The target is a bacterial TNase-like domain-containing protein: MIGAVIMCLVVAASDADTVRCADGRRVRLAGISALERDGSCNSRPYCPAMRHKQAQPIAARLTLGRTIAFRVVGKSYDRDVGENKALRCALVQSGAAVEWPRYMRRYRLRGCGR

The starting antibody Fv, with VH and VL each numbered sequentially: VH: EVQLVESGGGLIQPGGSLRLSCAASGFDIEDYQISWVRQAPGKGLEWVSVIAEFGVINYADSVKGRFTISRDNSKNTLYLQMSSLRAEDTAVYYCARLDFSLRTYWGQGTMVTVSS VL: DIQMTQSPFTLSASVGDRVTITCRASQSIRIYLNWYQQKPGKAPKLLIYAASRLQSGVPSRFSGSESGTDFTLTISSLQPEDFATYYCQQNIGLRFTFGQGTKVEIK

This is the structural model for those sequences.
């Protein structure tokens, strides 16, 4: 449900922009883009340099086994689009993901600047 | 730079109340997990309470029902309202920020003494 | 709650010694463990985060490792400034817990 805060116990981090919760929910992280496993990028020209092989372990280190609060801001296929600025900015600062301006605006998200 | 400055400590009698403040600068407190952590004289560190993203709150069992964590985002300040104070609440109280990277940032602490 | 059992409580060592401090978690916390150094009258200083990552500005003689629920802080060659109290802290959830502390004293 859009607007709701959900608590996600993360059991998988399939890539740097998507996690799976213990309740079966999949959460796509709002406003960022990471490279796909094959190196493709759907957010051109806003694509990180870091490959999936390096980026996914960073996301896993930040999320696996943790309970993370997300505000649901949208849907993307079978995923909820979830906002958590602290997590988003940790991924951006690590180089694992980049902010995607179109979706930062769409979801009215505050950027990682101060 | 990230800074946390605690204040509001002092001497109080058992059963009394006291409100601690933690003024933050260099970041917005609404975006991070920020805890109160205390240390009794000569003792170890004890986590007290956290306020996290979207106002998610938790307390240590030792203070639940007596202490209330809150924040005022417009003042960028975290609070700990302590009531029904006991001698065992005597401690230095720190506020600490936890990043998703798991790095932490600490204030210098404020002393609370609960004594007759 | 997750219990963190830290040992030893007190350790006597000489400058140049290799020092090892251990924390054991009562359940899996994966890598979500930090190590702190604290000197009298000061706030804790972060040394190691995420079990094994060295904080900026911390000397490389400090290292952290993990095996299952056992976590180790190692000081490869103890220096005079390293006499202090050390704490581990789990941070996997929104209820944090610290080990009891290890005071490293001059022998």
């Amino acid at each position: 449900m859009i607007g709701a805060v959900i608590m996600c116990l993360v059991v998988a981090a399939s890539d740097a922009d998507t996690v799976r919760c213990a309740d079966g929910r999949r959460v796509r992280l709002a406003g960022i883009s990471a490279l796909e496993r094959d190196g493709s990028c759907n957010s051109r020209p806003y694509c990180p340099a870091m490959r999936h092989k390096q980026a996914q372990p960073i996301a896993a280190r930040l999320t696996l086994g943790r309970t993370i609060a997300f505000r649901v801001v949208g849907k993307s296929y079978d995923r909820d689009v979830g906002e958590n600025k602290a997590l988003r900015c940790a991924l951006v600062q690590s180089g694992a993901a980049v902010e995607w301006p179109r979706y930062m605006r769409r979801y009215r998200l505050r950027g990682c600047g101060r | 730079e990230v800074q946390l400055v605690e204040s509001g400590g002092g001497l109080i009698q058992p059963g009394g109340s006291l409100r601690l403040s933690c003024a933050a600068s260099g970041f917005d407190i609404e975006d991070y997990q920020i805890s109160w952590v205390r240390q009794a004289p000569g003792k170890g560190l004890e986590w007290v309470s956290v306020i996290a993203e979207f106002g998610v709150i938790n307390y240590a069992d030792s203070v639940k029902g007596r202490f209330t964590i809150s924040r005022d985002n417009s003042k960028n300040t975290l609070y700990l309202q302590m009531s029904s104070l006991r001698a065992e609440d005597t401690a230095v109280y720190y506020c600490a920020r936890l990043d998703f990277s798991l790095r932490t940032y600490w204030g210098q602490g404020t002393m609370v003494t609960v004594s007759s | 709650d997750i219990q963190m059992t830290q040992s030893p409580f007190t350790l006597s060592a000489s400058v140049g010694d290799r020092v090892t401090i251990t924390c054991r978690a009562s359940q899996s916390i994966r890598i979500y463990l930090n190590w702190y150094q604290q000197k009298p009258g000061k706030a804790p200083k972060l040394l190691i985060y995420a079990a094994s990552r060295l904080q900026s500005g911390v000397p490389s003689r400090f290292s952290g490792s993990e095996s299952g629920t056992d976590f180790t802080l190692t000081i490869s060659s103890l220096q005079p400034e390293d006499f202090a109290t050390y704490y581990c802290q789990q941070n996997i959830g929104l209820r944090f817990t610290f080990g009891q502390g290890t005071k490293v004293e001059i022998k």

All structures here are computed rather than measured, as is every verdict on whether a change strengthens, weakens or maintains binding.

What happens with VH I34M, VH T104I and VL Y32F? Neither VH residue has a steady target contact, while VL Y32 hydrogen-bonds to the backbone of target R61 and L64 and rests against L64 and R66.

Prediction: The variant is a poorer predicted binder, so the starting design remains the baseline. VL F32 keeps only target R66, VL R53 leaves target R61, and the new VH residues stay out of contact. The missing hydroxyl is a plausible cause, though this trial does not isolate it.

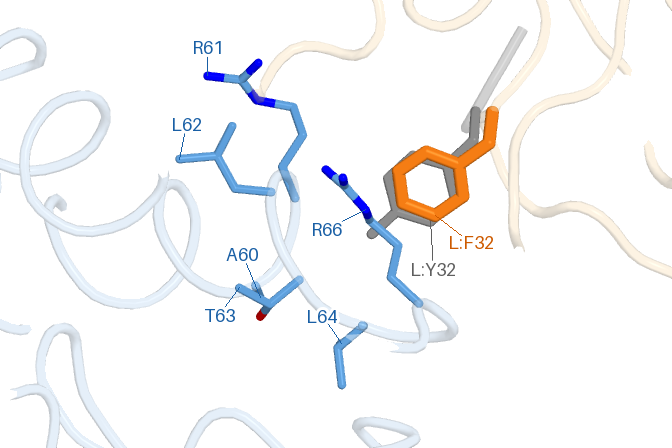
VL Y32F near target R61, L64 and R66, with the old side chain gray, the new one orange and the target blue. These views use one predicted model apiece and draw its polar contacts as dashes; only those that persist from model to model count as bonds in the text.

What does VL R53F do alone? The arginine lies against target R61, putting like charges close together.

Prediction: Predicted binding is essentially unchanged, and the baseline stays. Phenylalanine also lies against target R61, so relieving the repulsion seems to bring little net benefit.

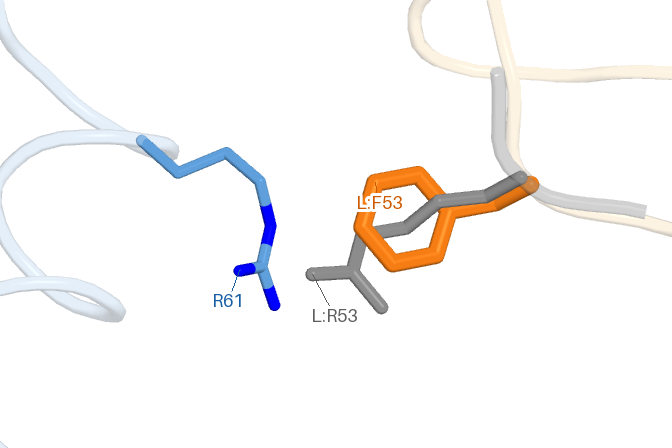
VL R53F beside target R61.

How about VH E30D, VH F100H and VL R53N? VH E30 forms a salt bridge with target R110, and VL R53 touches target R61. VH F100 nestles among target R66, I68, N84, A86 and L87, with a backbone hydrogen bond to R66.

Prediction: The combination is expected to hurt and is dropped. VH D30 keeps the bridge, VL N53 only grazes target R61, and VH H100 retains just target R66. New hydrogen bonds from VL N91 to target R66 may be too little to repay the lost hydrophobic packing.

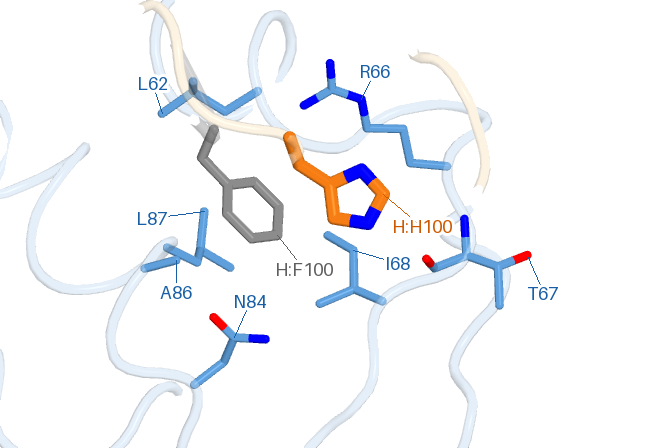
VH F100H among target R66, I68, A86 and L87.

What follows from VH G26S, VH L98M and VL L94E? VH G26 brushes target R114, VL L94 brushes target M7, and VH L98 has no consistent partner.

Prediction: This variant outperforms in silico and becomes the baseline. None of the new residues holds a steady contact. VL N91 gains a backbone hydrogen bond to target R66, while VH F100 loses its own, along with its contact to target N84, and VL I92 leaves target G65. These changes do not explain the gain.

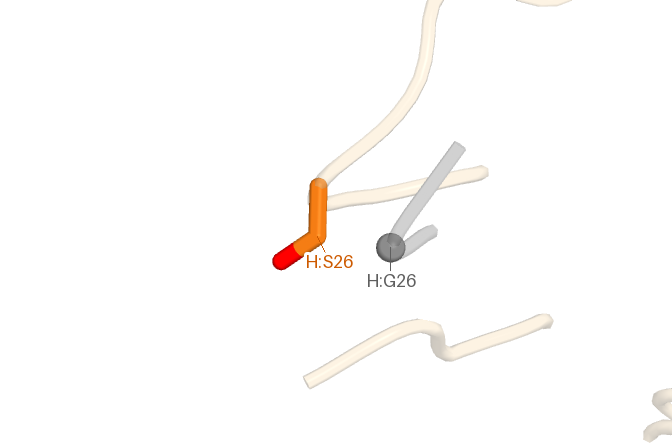
VH G26S, with no target residue near enough to draw.

How does VL Y32F fare by itself? The tyrosine still bonds to the backbone of target R61 and L64 and leans on L64 and R66.

Prediction: Predicted binding is sharply reduced, so tyrosine stays. Phenylalanine touches only target R66, and the VL N91 backbone bond disappears. Since only a hydroxyl was removed, its hydrogen bonds appear to matter greatly in this baseline.

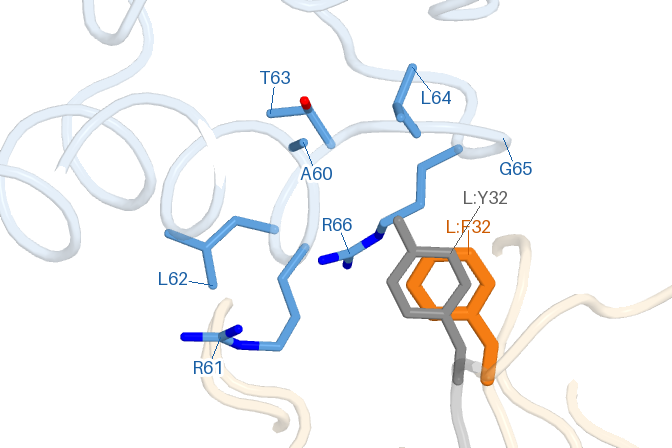
VL Y32F beside the target stretch from A60 to R66.

What if VL Y32F comes with VH D31Y and VH S101G? Besides the tyrosine's contacts, this involves the salt bridges from VH D31 to target K85 and R110, and a faint touch of VH S101 on target A90.

Prediction: Predicted binding is about the same, and the baseline stands. VL F32 meets target L64, G65 and R66, VH Y31 lies against target K85 and R110, and VH G101 grazes target R66. VH F100 regains its backbone bond, VH L102 reaches target L62, and VH D28 pairs with target R114, although VH E30 loses its bridge. Together, the VH replacements apparently offset the missing hydroxyl.

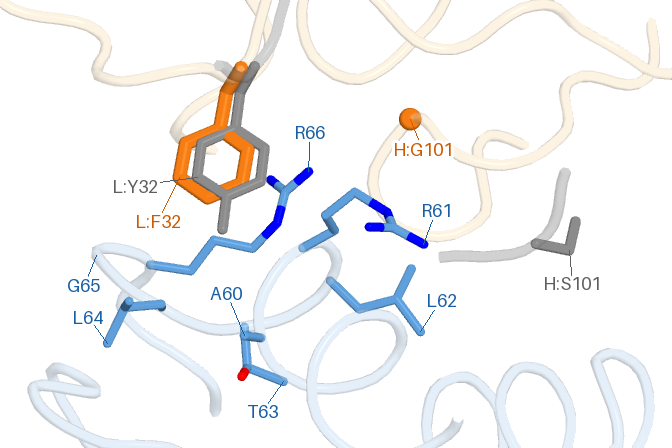
VL Y32F and VH S101G near target L64, G65 and R66.

What about VL Y32D, which trades the ring lying on target L64 and R66 for a short acid?

Prediction: It is predicted to weaken binding greatly and is rejected. Aspartate scarcely reaches target G65, and VL R53 loses target R61. Despite the nearby arginines, negative charge seems no substitute for the tyrosine's reach and bulk.

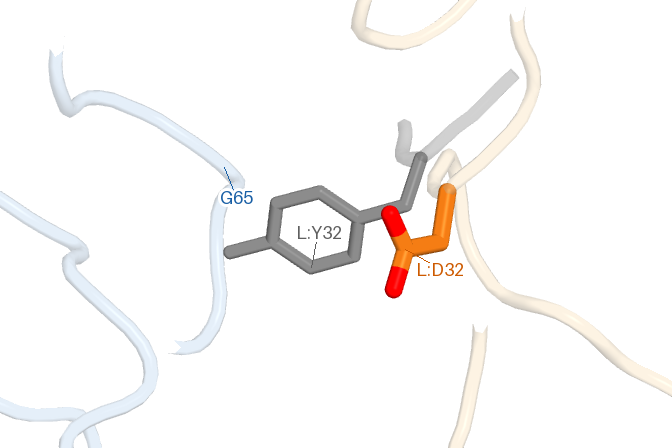
VL Y32D near target G65, with the old binder laid onto the new pose.

How do VH D31I, VH F54D and VH F100L play out? VH D31 pairs with target K85 and R110, VH F54 covers target V5, A69, F70 and R71, and VH F100 contacts target I68, A86 and L87.

Prediction: The result is a far poorer predicted binder and is discarded. It has no reliable modelled pose, so new contacts cannot be read. Giving up salt bridges and aromatic packing together probably removes too much.

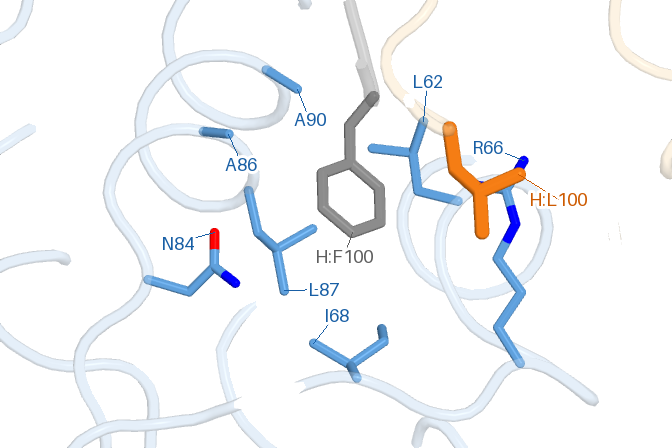
VH F100L near target I68, A86 and L87, with the variant laid onto the earlier pose.

What comes of VH D31Y and VL Y32F with VL E94L? VH D31 bridges to target K85 and R110, VL Y32 bonds to target R61 and L64, and VL E94 has no stable partner.

Prediction: The set underperforms badly in silico and is not kept. VH Y31 rests on target K85 and R110, VL F32 touches only target R66, and VL L94 skims target M7. VH V56 gains target M7 and VH F100 its backbone bond, but the VH E30 bridge and VL N91 bond go. VH S101G may therefore have mattered in the earlier compensation, though VL position 94 also differs.

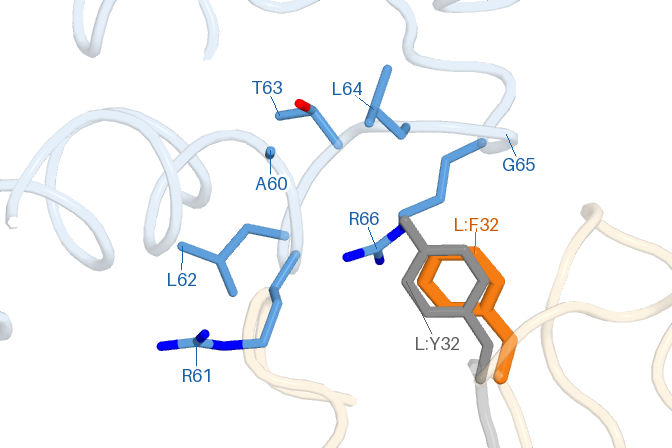
VL Y32F alongside target R61, L64 and R66.

What is the effect of VH D99V, VL I31P and VL Y32A? VH D99 grazes target A86, VL I31 contacts target R61, and VL Y32 engages target R61, L64 and R66.

Prediction: These replacements are expected to hurt severely and are set aside. The pose shifts, with VH V99 on target R66, VL P31 on target V11, and VL A32 hardly reaching target L9 and G65. VH D28 loses its bridge and VL R30 releases target L64. Fresh packing elsewhere apparently cannot cover these losses and the absent ring.

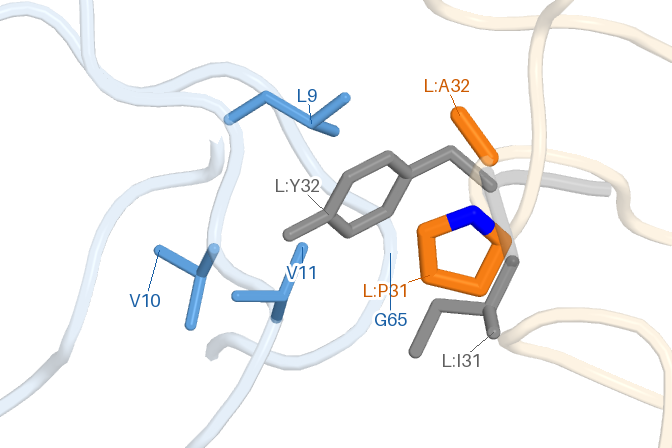
VL Y32A and VL I31P near target L9, V11 and G65, with the old binder laid onto the new pose.

And VH D28N with VL I31T and VL Y32R? VH D28 pairs with target R110, VL I31 touches target R61, and VL Y32 bonds to the backbone of target R61 and L64.

Prediction: Predicted binding is reduced, and the baseline holds. VH N28 only brushes target R110, and VL T31 has no steady contact. VL R32 bonds to the backbone of target R61 and L62 but presses against positively charged R66. Repulsion and the lost salt bridge may both contribute.

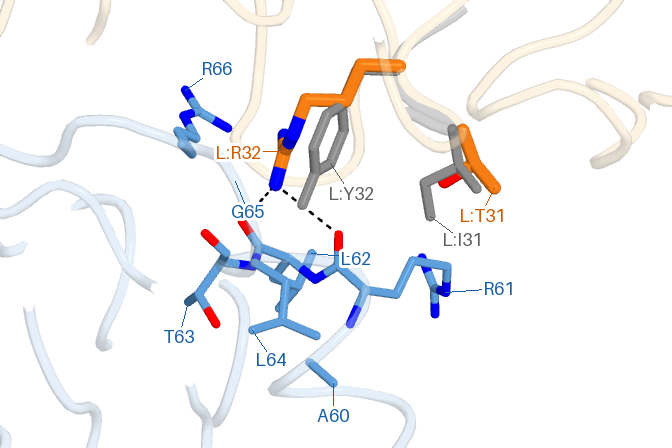
VL Y32R and VL I31T near target R61, L62 and R66.

Where do VH D28K, VH D31W and VL R30H lead? Both aspartates pair with target R110, VH D31 also with target K85, and VL R30 bonds to the backbone of target L64.

Prediction: They are predicted to weaken binding greatly and are dropped. No dependable pose emerges. A lysine and a bulky tryptophan plausibly suit this basic patch less than the acids do.

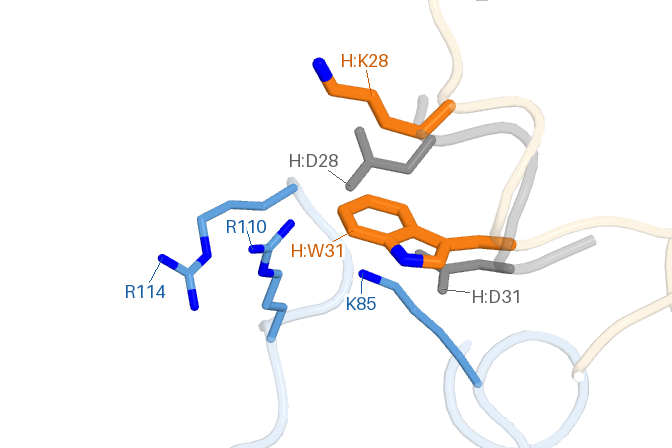
VH D31W and VH D28K near target K85, R110 and R114.

What do VH D31T, VH F54S and VL R53K bring? The original residues meet, respectively, target K85 and R110, the strand surface around target F70, and target R61.

Prediction: This is a much poorer predicted binder, and the baseline is retained. Its placement on the target is uncertain. Losing both the VH 31 acid and the VH 54 ring is again a likely cause, but their shares cannot be separated.

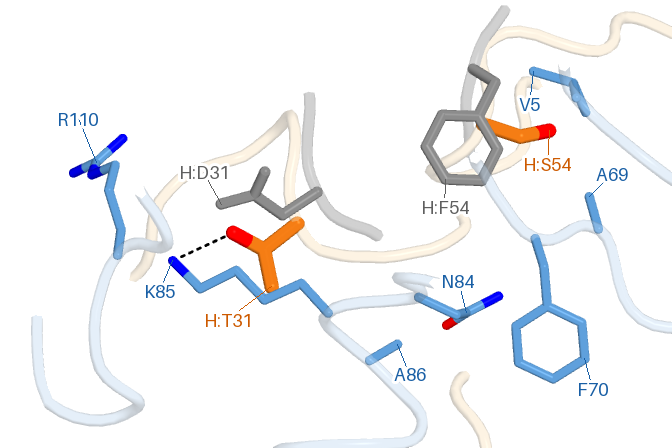
VH F54S and VH D31T near target V5, F70, K85 and R110.

Does VH R103F make a difference? This CDR-H3 arginine has no lasting contact with the target.

Prediction: It is predicted to strengthen binding and joins the baseline. Phenylalanine makes no steady contact either, but the pose shifts. VH D99 gains a backbone hydrogen bond to target R66, and VH S101 settles against target T67 and bonds to its backbone. VH D28 gives up target R110, and VL R30 leaves target L64. The benefit looks indirect, perhaps through loop shape or less positive charge facing a basic target.

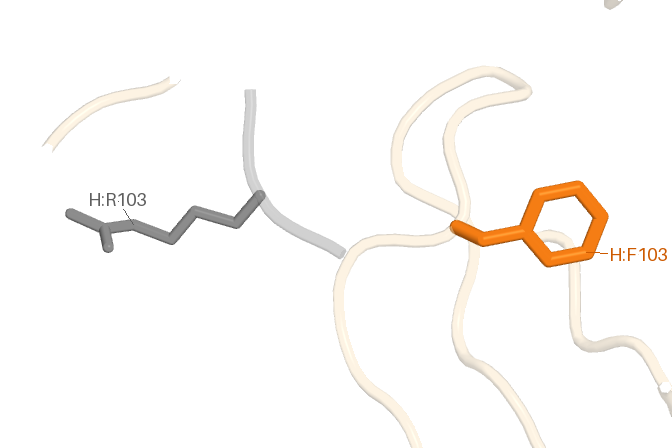
VH R103F, with the old binder laid onto the new pose and no target residue near enough to draw.

What does VL E94L do in this setting? The glutamate now just skims target M7.

Prediction: Predicted binding is improved, and the leucine is carried forward. It packs against target M7 and T67, while VH Q33 and VL G93 gain hydrogen bonds to target T67. VL R53 reaches target L64, and VL Y49 loses a bond to target R61. The shifted pose probably offers leucine a nonpolar surface it could hardly reach before.

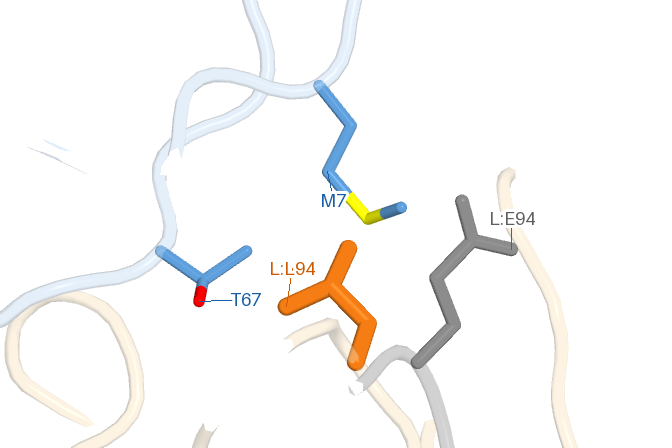
VL E94L beside target M7 and T67.

How does this baseline respond to VL Y32F? The tyrosine now bonds to the backbone of target L9 and V10 and rests on L9 and G65.

Prediction: Predicted binding is roughly unchanged, so tyrosine remains. Phenylalanine contacts target L9, V11, G65 and R66, and VH V56 picks up target M7. In this pose, broader packing seems to balance the lost hydrogen bonds.

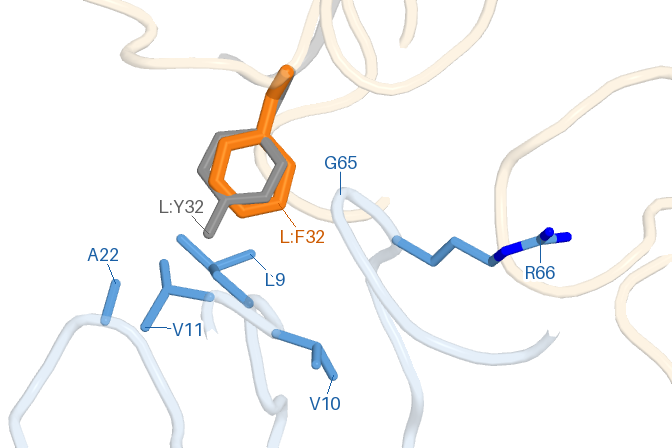
VL Y32F among target L9, V10, V11, G65 and R66.

The best design, a far better predicted binder than the start, carries VH G26S, L98M and R103F, with VL back at its original sequence: VH: EVQLVESGGGLIQPGGSLRLSCAASSFDIEDYQISWVRQAPGKGLEWVSVIAEFGVINYADSVKGRFTISRDNSKNTLYLQMSSLRAEDTAVYYCARMDFSLFTYWGQGTMVTVSS VL: DIQMTQSPFTLSASVGDRVTITCRASQSIRIYLNWYQQKPGKAPKLLIYAASRLQSGVPSRFSGSESGTDFTLTISSLQPEDFATYYCQQNIGLRFTFGQGTKVEIK

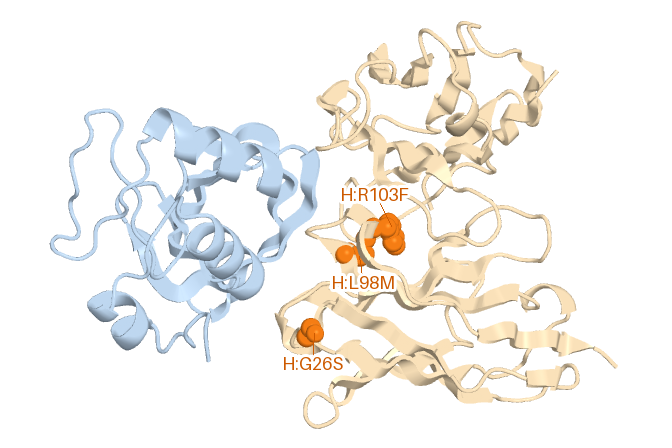
The final complex, with the target pale blue, the binder pale orange and side chains that differ from the start as orange spheres.

The predictions favor aromatic rings at VH 54, over target V5, A69 and F70, and at VH 100, against target I68, A86 and L87. They also favor acids at VH 28, 30 and 31, facing target K85 and R110. These preferences are inferred from combined replacements, and tyrosine at VH 31 is tolerated in one combination.

Along target G65 to T67, the favored pose has hydrogen bonds from VH Q33, D99 and S101 and from VL N91 and G93. Phenylalanine at VH 103 appears to encourage that pose indirectly, and leucine at VL 94 then adds packing on target M7 and T67. At VL 32, tyrosine is the safest choice, with phenylalanine matching it only in some contexts. The computed results argue against small or charged residues there, against polar replacements at VH 54 and 100, and against stripping away the acids that face the target's basic patch.